# Designing a Minibinder Against Ribosome Hibernation Promoting Factor

The target is the ribosome hibernation promoting factor from Burkholderiaceae, possibly one domain of it.

Target sequence: MNVQLSGHHVEVTPAIRDYLTEKLSRVRRHFDQVIDIHATFSVERSFQKAALRLHVKGHDFQAEDVENDLYAAIDLVVDKLDKQVLKYKNKNQEHHSDLKRQTA

Starting binder sequence, 91 residues: GEEEEEEEEEEEEEEEEEELEEKEELLEEYLELLIDNEKQHEKRMERLREMAKESEDPEDRAFIMEMIRRKRRHFFIFVIDIIEDMAEILQ

Modelled complex:
Amino acid sequence: MNVQLSGHHVEVTPAIRDYLTEKLSRVRRHFDQVIDIHATFSVERSFQKAALRLHVKGHDFQAEDVENDLYAAIDLVVDKLDKQVLKYKNKNQEHHSDLKRQTA
Amino acid sequence: GEEEEEEEEEEEEEEEEEELEEKEELLEEYLELLIDNEKQHEKRMERLREMAKESEDPEDRAFIMEMIRRKRRHFFIFVIDIIEDMAEILQ
């Protein structure tokens, strides 16, 4: 699993890296294998923007948000990713059940 | 013969139980997400309101007020999306 963090006029501190990694654990537990995580942090008109892309086998998830501080932006982006992942997981589980019956 | 049919029937029942457990886990995940998101939203909105009150520049204050409006709208949509997803699972 590769994690790449980029900052554009935003310092990516070890504290931010640790916070993002911990928040992403909720999303990562839904997959056997997360291939890439790309996070970009920037400033938009005195506010902080976070944009995340999560790449798993055969699918990409992405979200972005702007908040008054970077930790808040990360929280919302992770929540958006979590929602997308839960919906994907539900659809994927229905297909697995159907495939098991067809191939058995 | 009969032993193979019993194993196949037990496997099918196990799959059905597994699907129900997976749906229950998904619903719990959605509930946790909704609750955590609401708590964070309330904290963020309080912070933004404080920033607006402390702002002495009218242009900064107008920008903050617009951010507040956007966040309220996006929060409402986010909550509705989650509720709809949960309802779909229950069907």

Every structure, contact and effect on binding described here was computed by a structure prediction model and its scoring of the interface; none was measured in the laboratory.

## L26K, L33E and K71H

The first mutant carried three edits to the starting design: L26K and L33E in the binder's helix 1, and K71H in its helix 2. It clearly underperformed the parent sequence in silico. In the parent, L26 lay against the target's L86, K89 and N90, and L33 against D79, D82 and K83. K26 kept no lasting contact, and E33 made only a slight one with K87. K71 had formed salt bridges with D65 and E67 and a hydrogen bond to the backbone of V66; H71 kept only a hydrogen bond to D65. The likely reason is that two greasy contacts gave way to charge while a reliable positive charge was lost. The whole pose also changed, so no single edit can be blamed.

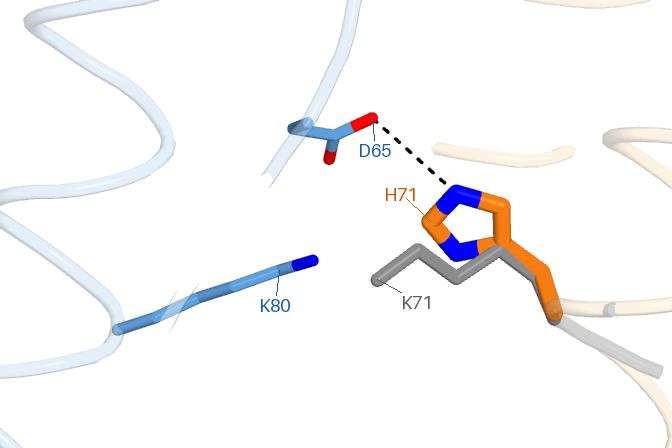
K71H, with the old binder laid onto the new pose and the target's D65 and K80 drawn; the old side chain is gray, the new one orange and the target's residues blue. Here and below, any dashes link polar atoms that lie close in one sampled model; only those that persist from model to model count as bonds in the text.

## Y30L, L33K and Q40R

The next mutant returned to the starting design and changed three helix 1 positions: Y30L, L33K and Q40R. In silico it underperformed the parent sequence by a wide margin. The parent's Y30 rested on L86 and hydrogen-bonded to the backbone of K87, L33 sat among D79, D82 and K83, and Q40 touched D75. The model could not place the mutant reliably, so there are no new contacts to compare. Leucine at 30 has no hydroxyl with which to keep the hydrogen bond, and lysine at 33 puts a charge where a greasy side chain had been. Either could have contributed, but the trial does not separate them.

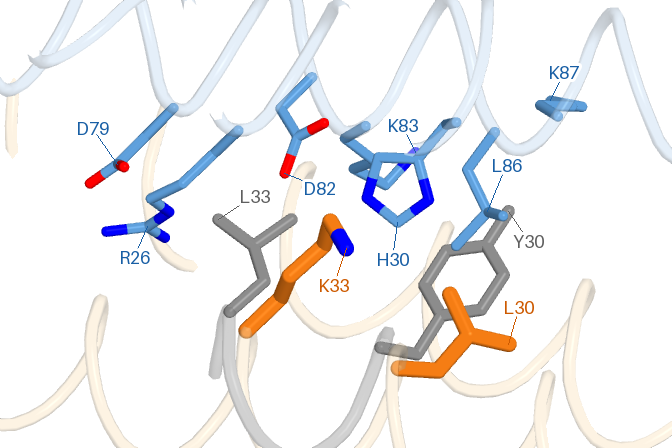
L33K and Y30L, with the target's R26, H30, D79, D82, K83, L86 and K87.

## E19L

This mutant had one edit, E19L, near the middle of helix 1. It performed on a par with the parent sequence in silico. E19 had a hydrogen bond to the target's S97 and a salt bridge with R101, whereas L19 kept only a light touch on S97. Losing those polar contacts cost little in the prediction, perhaps because the salt bridge was exposed to water, where such pairs often add little. The contacts alone do not settle the matter.

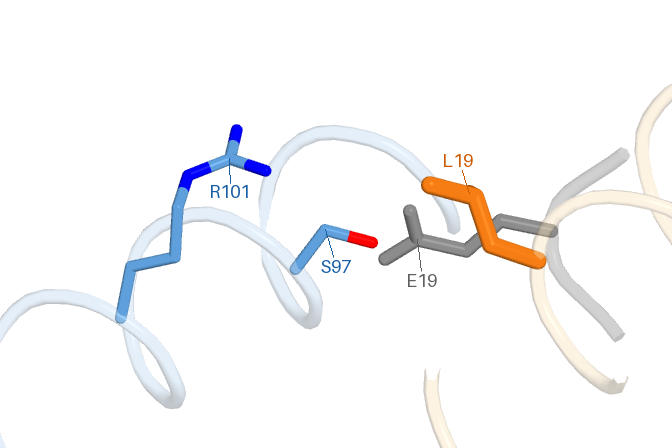
E19L, with the target's S97 and R101.

## F78Y

Here the single edit was F78Y, in helix 2, which adds one hydroxyl group to an aromatic ring. The mutant underperformed the parent sequence in silico, and by a wide margin. F78 had lain against D79, K80 and K83 of the target. With Y78 the model found no dependable placement, so the new contacts are unknown. An inference from chemistry is that the ring's edge sat where a polar hydroxyl was poorly accommodated.

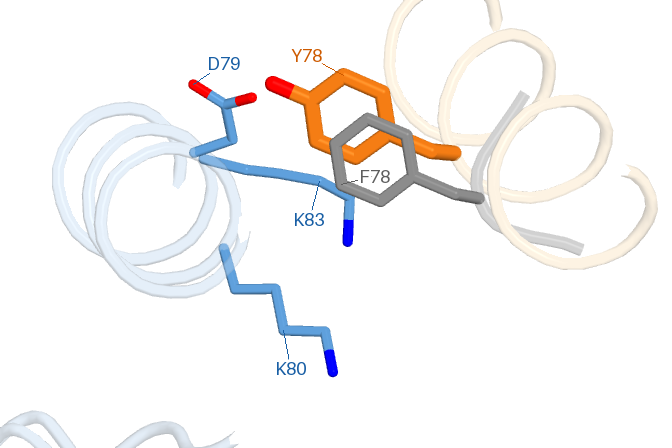
F78Y, with the target's D79, K80 and K83.

## E22Y, L33A and K71Q

Three edits were combined in this mutant: E22Y and L33A in helix 1, and K71Q in helix 2. It clearly underperformed the parent sequence in silico. Y22 kept E22's contact with Q93, added one with H96, and gained a hydrogen bond to the backbone of K89. Those gains came alongside losses. A33 was left with slight contacts to D82 and L86, and Q71 lost both salt bridges, touching only L76. Alanine is probably too small to fill leucine's place, and glutamine has no charge to offer D65 and E67. The separate shares of the three edits remain unknown.

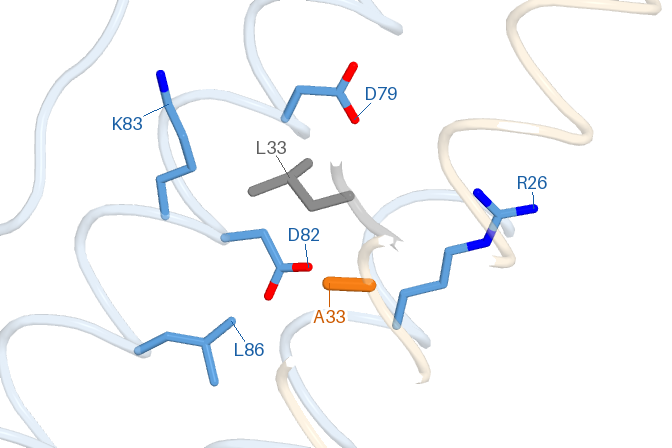
L33A, with the target's R26, D79, D82, K83 and L86.

## Y30W, N37D and F63Y

This mutant combined Y30W and N37D in helix 1 with F63Y in helix 2. It clearly underperformed the parent sequence in silico. W30 lost the contact with L86 and the hydrogen bond to K87's backbone, and settled on nothing lasting. N37 had hydrogen-bonded to D79; D37 made only a faint contact with K83, as might be expected when one acid is set near another. Y63, by contrast, kept R45 and F47 and added E44 and V66. The binder shifted on the target, and contacts made by E19, L26 and E29 were lost as well, so the blame cannot be assigned to one edit.

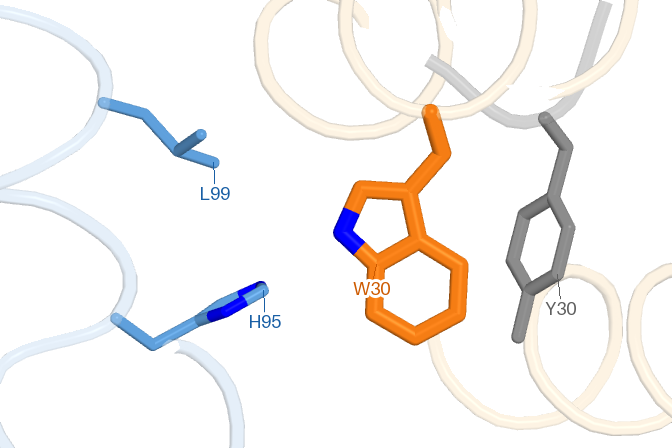
Y30W, with the old binder laid onto the new pose and the target's H95 and L99 drawn.

## E19N, N37Q and I64F

The edits here were E19N and N37Q in helix 1 and I64F in helix 2. The mutant underperformed the parent sequence in silico by a wide margin. N19 lost the salt bridge with R101 and kept a slight contact with S97. Q37 lost the hydrogen bond to D79, leaving light touches on L76 and D79. F64 did gain a firmer contact with the target's F47, but K71 no longer rested against E67. Because E19L alone had changed little, loss of the charge at 19 is an unlikely sole cause. The contacts do not fully explain so large a drop.

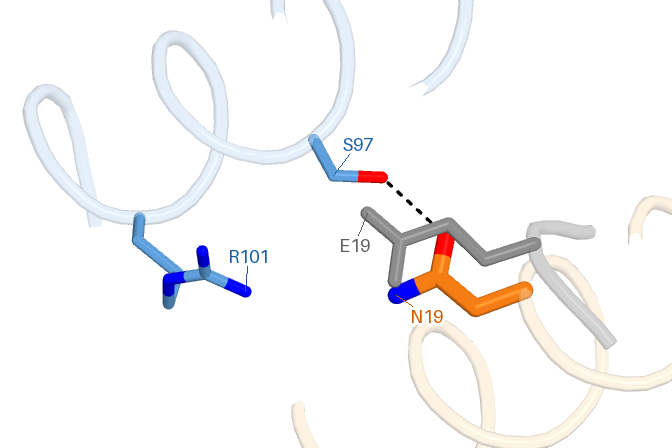
E19N, with the target's S97 and R101.

## K71R

This mutant had one edit, K71R in helix 2, which exchanged one positively charged side chain for another. It clearly outperformed the parent sequence in silico and became the new parent. R71 kept its salt bridge with E67, though the contacts with D65 and V66 were not seen in this model. Elsewhere, M67 now touched N68, D85 paired with K83 and E88 with K87, while D81 lost its salt bridge with K83. Arginine keeps its charge and spreads it over a broader group, which plausibly suits an acidic patch. Histidine, mostly uncharged at neutral pH, and glutamine, which is neutral, had both appeared in weaker mutants.

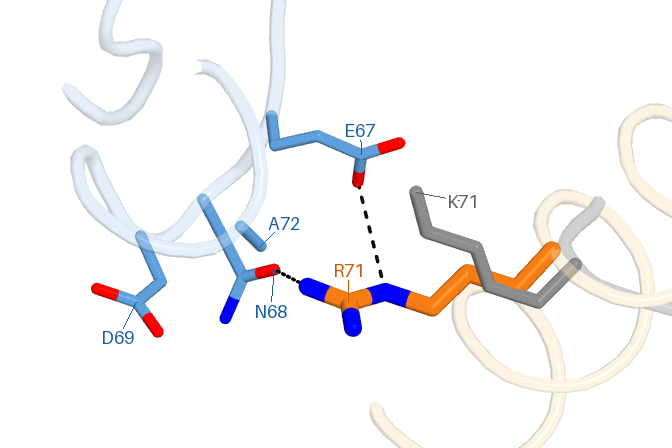
K71R, with the old binder laid onto the new pose and the target's E67, N68, D69 and A72 drawn.

## L33Y, D36E and D85E

Built on the K71R parent, this mutant carried L33Y and D36E in helix 1 and D85E in helix 2. It underperformed the parent sequence in silico by a wide margin. In the parent, L33 sat among D79, D82 and K83, D36 paired with R26, and D85 paired with K83 and K87. No reliable placement emerged for the mutant. The two acid edits kept the charge and only lengthened the side chain, so the bulkier, more polar tyrosine is the more obvious suspect, though this trial does not prove it.

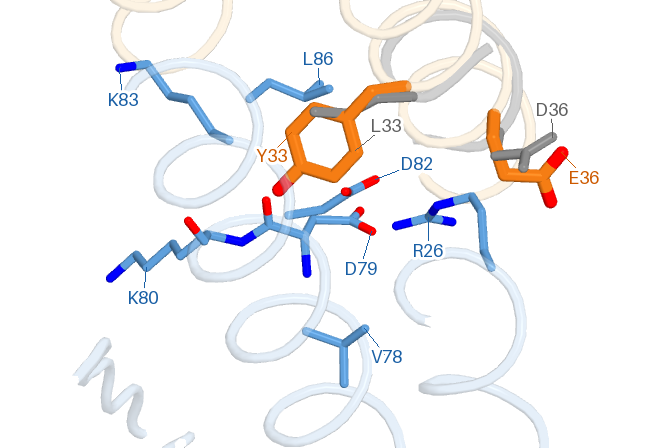
L33Y and D36E, with the mutant laid onto the earlier design's pose and the target's R26, V78, D79, K80, D82, K83 and L86 drawn.

## D81Y

The single edit was D81Y, in helix 2. In silico the mutant matched the parent sequence, with no meaningful change. D81 had touched K83 without a salt bridge in this parent, and Y81 also lay against K83. A tyrosine ring can rest along a lysine side chain, so it probably replaced one modest contact with another.

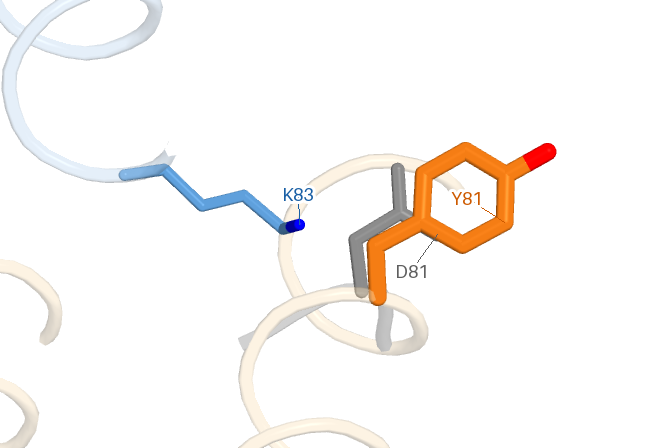
D81Y, with the target's K83.

## L33M

The lone edit was L33M, in helix 1, which swapped one greasy side chain for another of similar size. The mutant underperformed the parent sequence in silico by a wide margin. L33 had rested against D79, D82 and K83, but the model could not settle the mutant in a trustworthy position. Since methionine is also greasy, greasiness alone does not seem to be enough here. Its longer, more flexible, unbranched shape may fit less well.

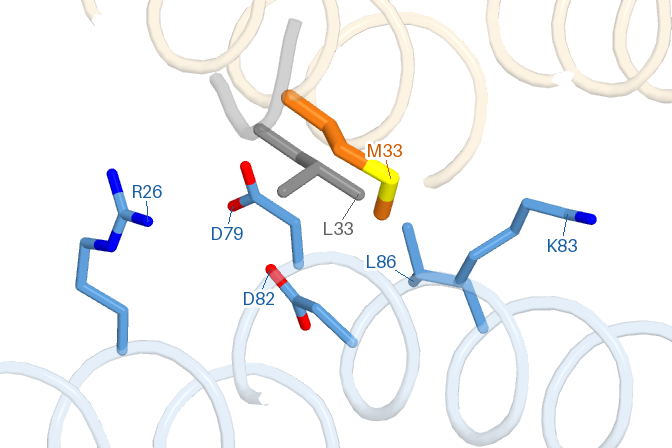
L33M, with the target's R26, D79, D82, K83 and L86.

## L26Y

This mutant had one edit, L26Y, in helix 1. It underperformed the parent sequence in silico by a wide margin. Y26 gained a hydrogen bond to the backbone of K89 and touched K89 and N90, but it lost L26's contact with the greasy L86. Contacts farther off weakened too: F78 left K80, and the salt bridges from D85 to K83 and from E88 to K87 were gone. The larger, more polar ring probably suited the space beside L86 poorly, and the new hydrogen bond did not make up for it.

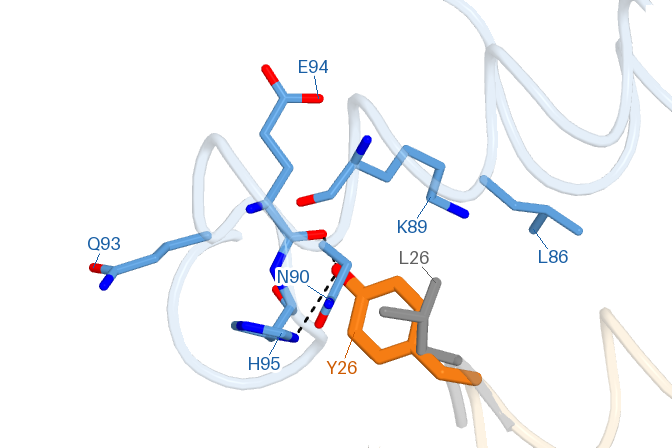
L26Y, with the target's L86, K89, N90, Q93, E94 and H95.

## E29N, D36E and F78I

Three edits came together here: E29N and D36E in helix 1, and F78I in helix 2. The mutant underperformed the parent sequence in silico by a wide margin. N29 still touched H30 and L86 but lost the salt bridge with K89. E36 kept its pairing with R26 and added one with K23. I78 held no lasting contact, where F78 had covered D79, K80 and K83. Isoleucine is greasy but lacks the flat ring, a plausible weakness, although the loss at 29 may also have counted.

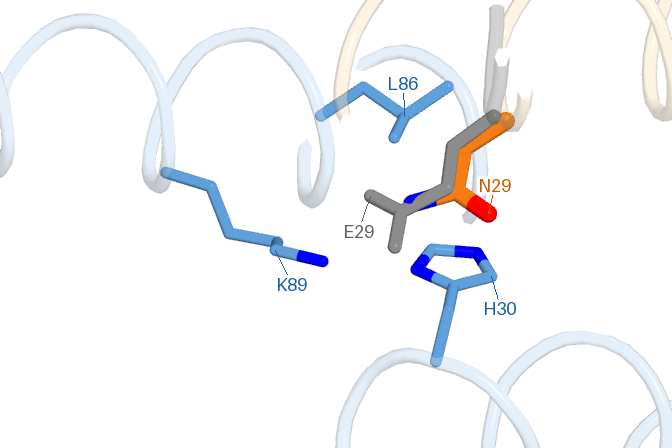
E29N, with the target's H30, L86 and K89.

## E15L, M51Q and D81E

This mutant joined E15L and M51Q in helix 1 with D81E in helix 2. It clearly outperformed the parent sequence in silico and became the new parent. L15 kept E15's contact with K100. Q51 hydrogen-bonded to N68, where M51 had held nothing steady, and E81 formed a salt bridge with K83 that D81 had lacked. E12 and E18 also gained salt bridges, with R101 and K100, while I89 lost its contact with N90. A polar side chain facing N68 and a longer acid reaching toward K83 make chemical sense, but the three edits were not tested apart.

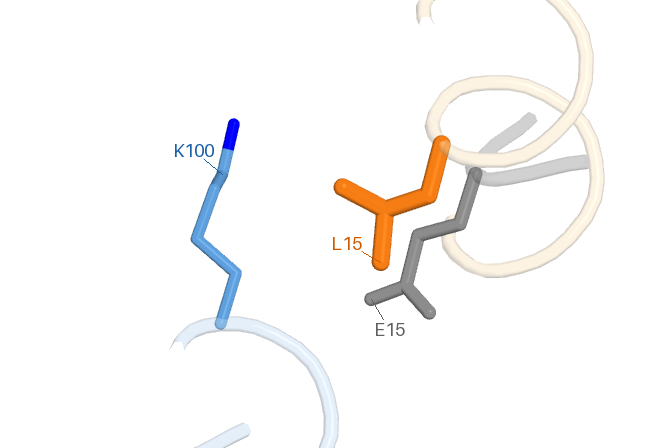
E15L, with the target's K100.

## L33F

The single edit was L33F, in helix 1, now on the parent with the four accumulated changes. The mutant underperformed the parent sequence in silico by a wide margin. L33 had touched D79, D82 and K83; with F33, the model gave no placement worth trusting. Phenylalanine is greasy but bulkier and flat, so a poor fit in shape is the likeliest reading.

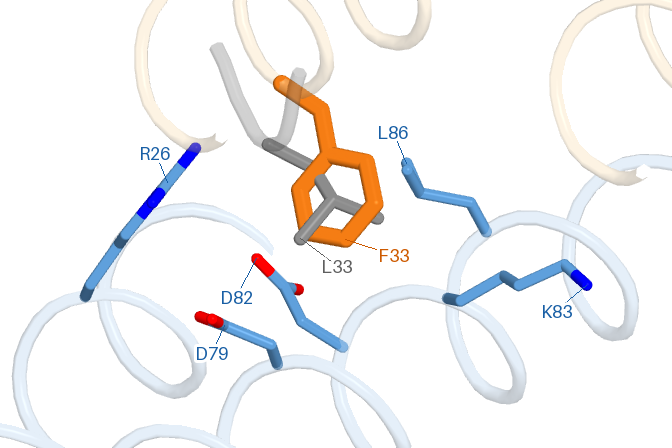
L33F, with the target's R26, D79, D82, K83 and L86.

## N37H

This mutant had one edit, N37H, in helix 1. It was level with the parent sequence in silico. H37 kept the hydrogen bond to D79 and also lay against it. D36 and I82 gained contacts with R26 and K83, while D85 lost its salt bridge with K83. Histidine can hydrogen-bond as asparagine does, which may be why the exchange was nearly neutral.

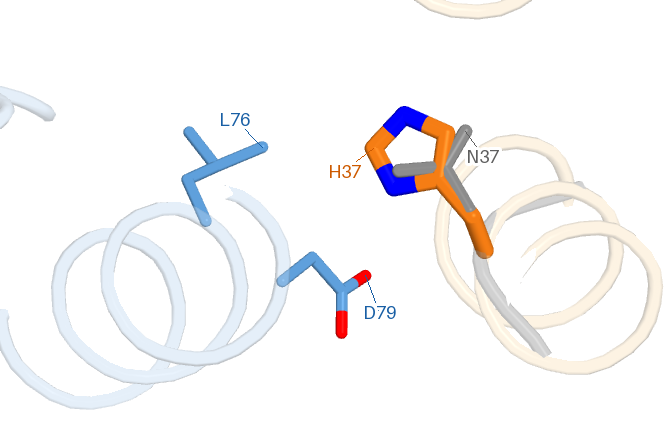
N37H, with the target's L76 and D79.

## The best design

The best design was the parent sequence carrying K71R, E15L, M51Q and D81E. It outperformed the starting design by a wide margin in silico, and its modelled interface was a confident one.

Final binder sequence: GEEEEEEEEEEEEELEEEELEEKEELLEEYLELLIDNEKQHEKRMERLREQAKESEDPEDRAFIMEMIRRRRRHFFIFVIEIIEDMAEILQ

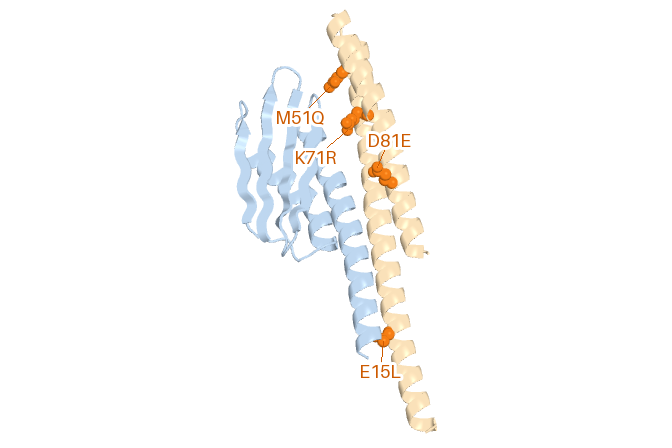
The whole final complex, with the target pale blue, the binder pale orange and the side chains that differ from the start shown as orange spheres.

## What this target wants from a binder

The predictions favor a compact greasy core flanked by well-matched charges. Position 33 is the clearest case. Leucine there faces D79, D82 and K83, and every replacement tried did worse. Methionine and phenylalanine failed as single edits, while lysine, glutamate, alanine and tyrosine failed in combinations. Keep leucine, and do not assume that another greasy residue will do.

Position 26 also favors leucine, set against L86 and N90: tyrosine did far worse alone, and lysine appeared in a weaker combination. Position 78 favors phenylalanine over D79, K80 and K83. Tyrosine failed alone, and isoleucine lost the contact in a mixed mutant. Tyrosine at 30 is worth keeping for its contact with L86 and hydrogen bond to K87's backbone, but leucine and tryptophan were tried there only alongside other edits.

Position 71 needs a lasting positive charge facing the target's D65 and E67, and arginine was predicted to serve better than lysine. Around the target's basic residues, K83, K87, K100 and R101 among them, acidic side chains are a sensible match. Not every such charge matters equally, since E19L and D81Y changed little. Glutamate at 81, leucine at 15 and glutamine at 51 came as a successful set, so their individual worth is unproven. At 37, asparagine and histidine were equivalent, both hydrogen-bonding to D79, while aspartate and glutamine lost that bond in weaker combinations.

The broad advice is to protect the leucines at 26 and 33 and the phenylalanine at 78, to put arginine against the acidic patch, and to seek improvements at the edges. Avoid placing charge or extra bulk in the core, and test promising edits singly before trusting any one of them.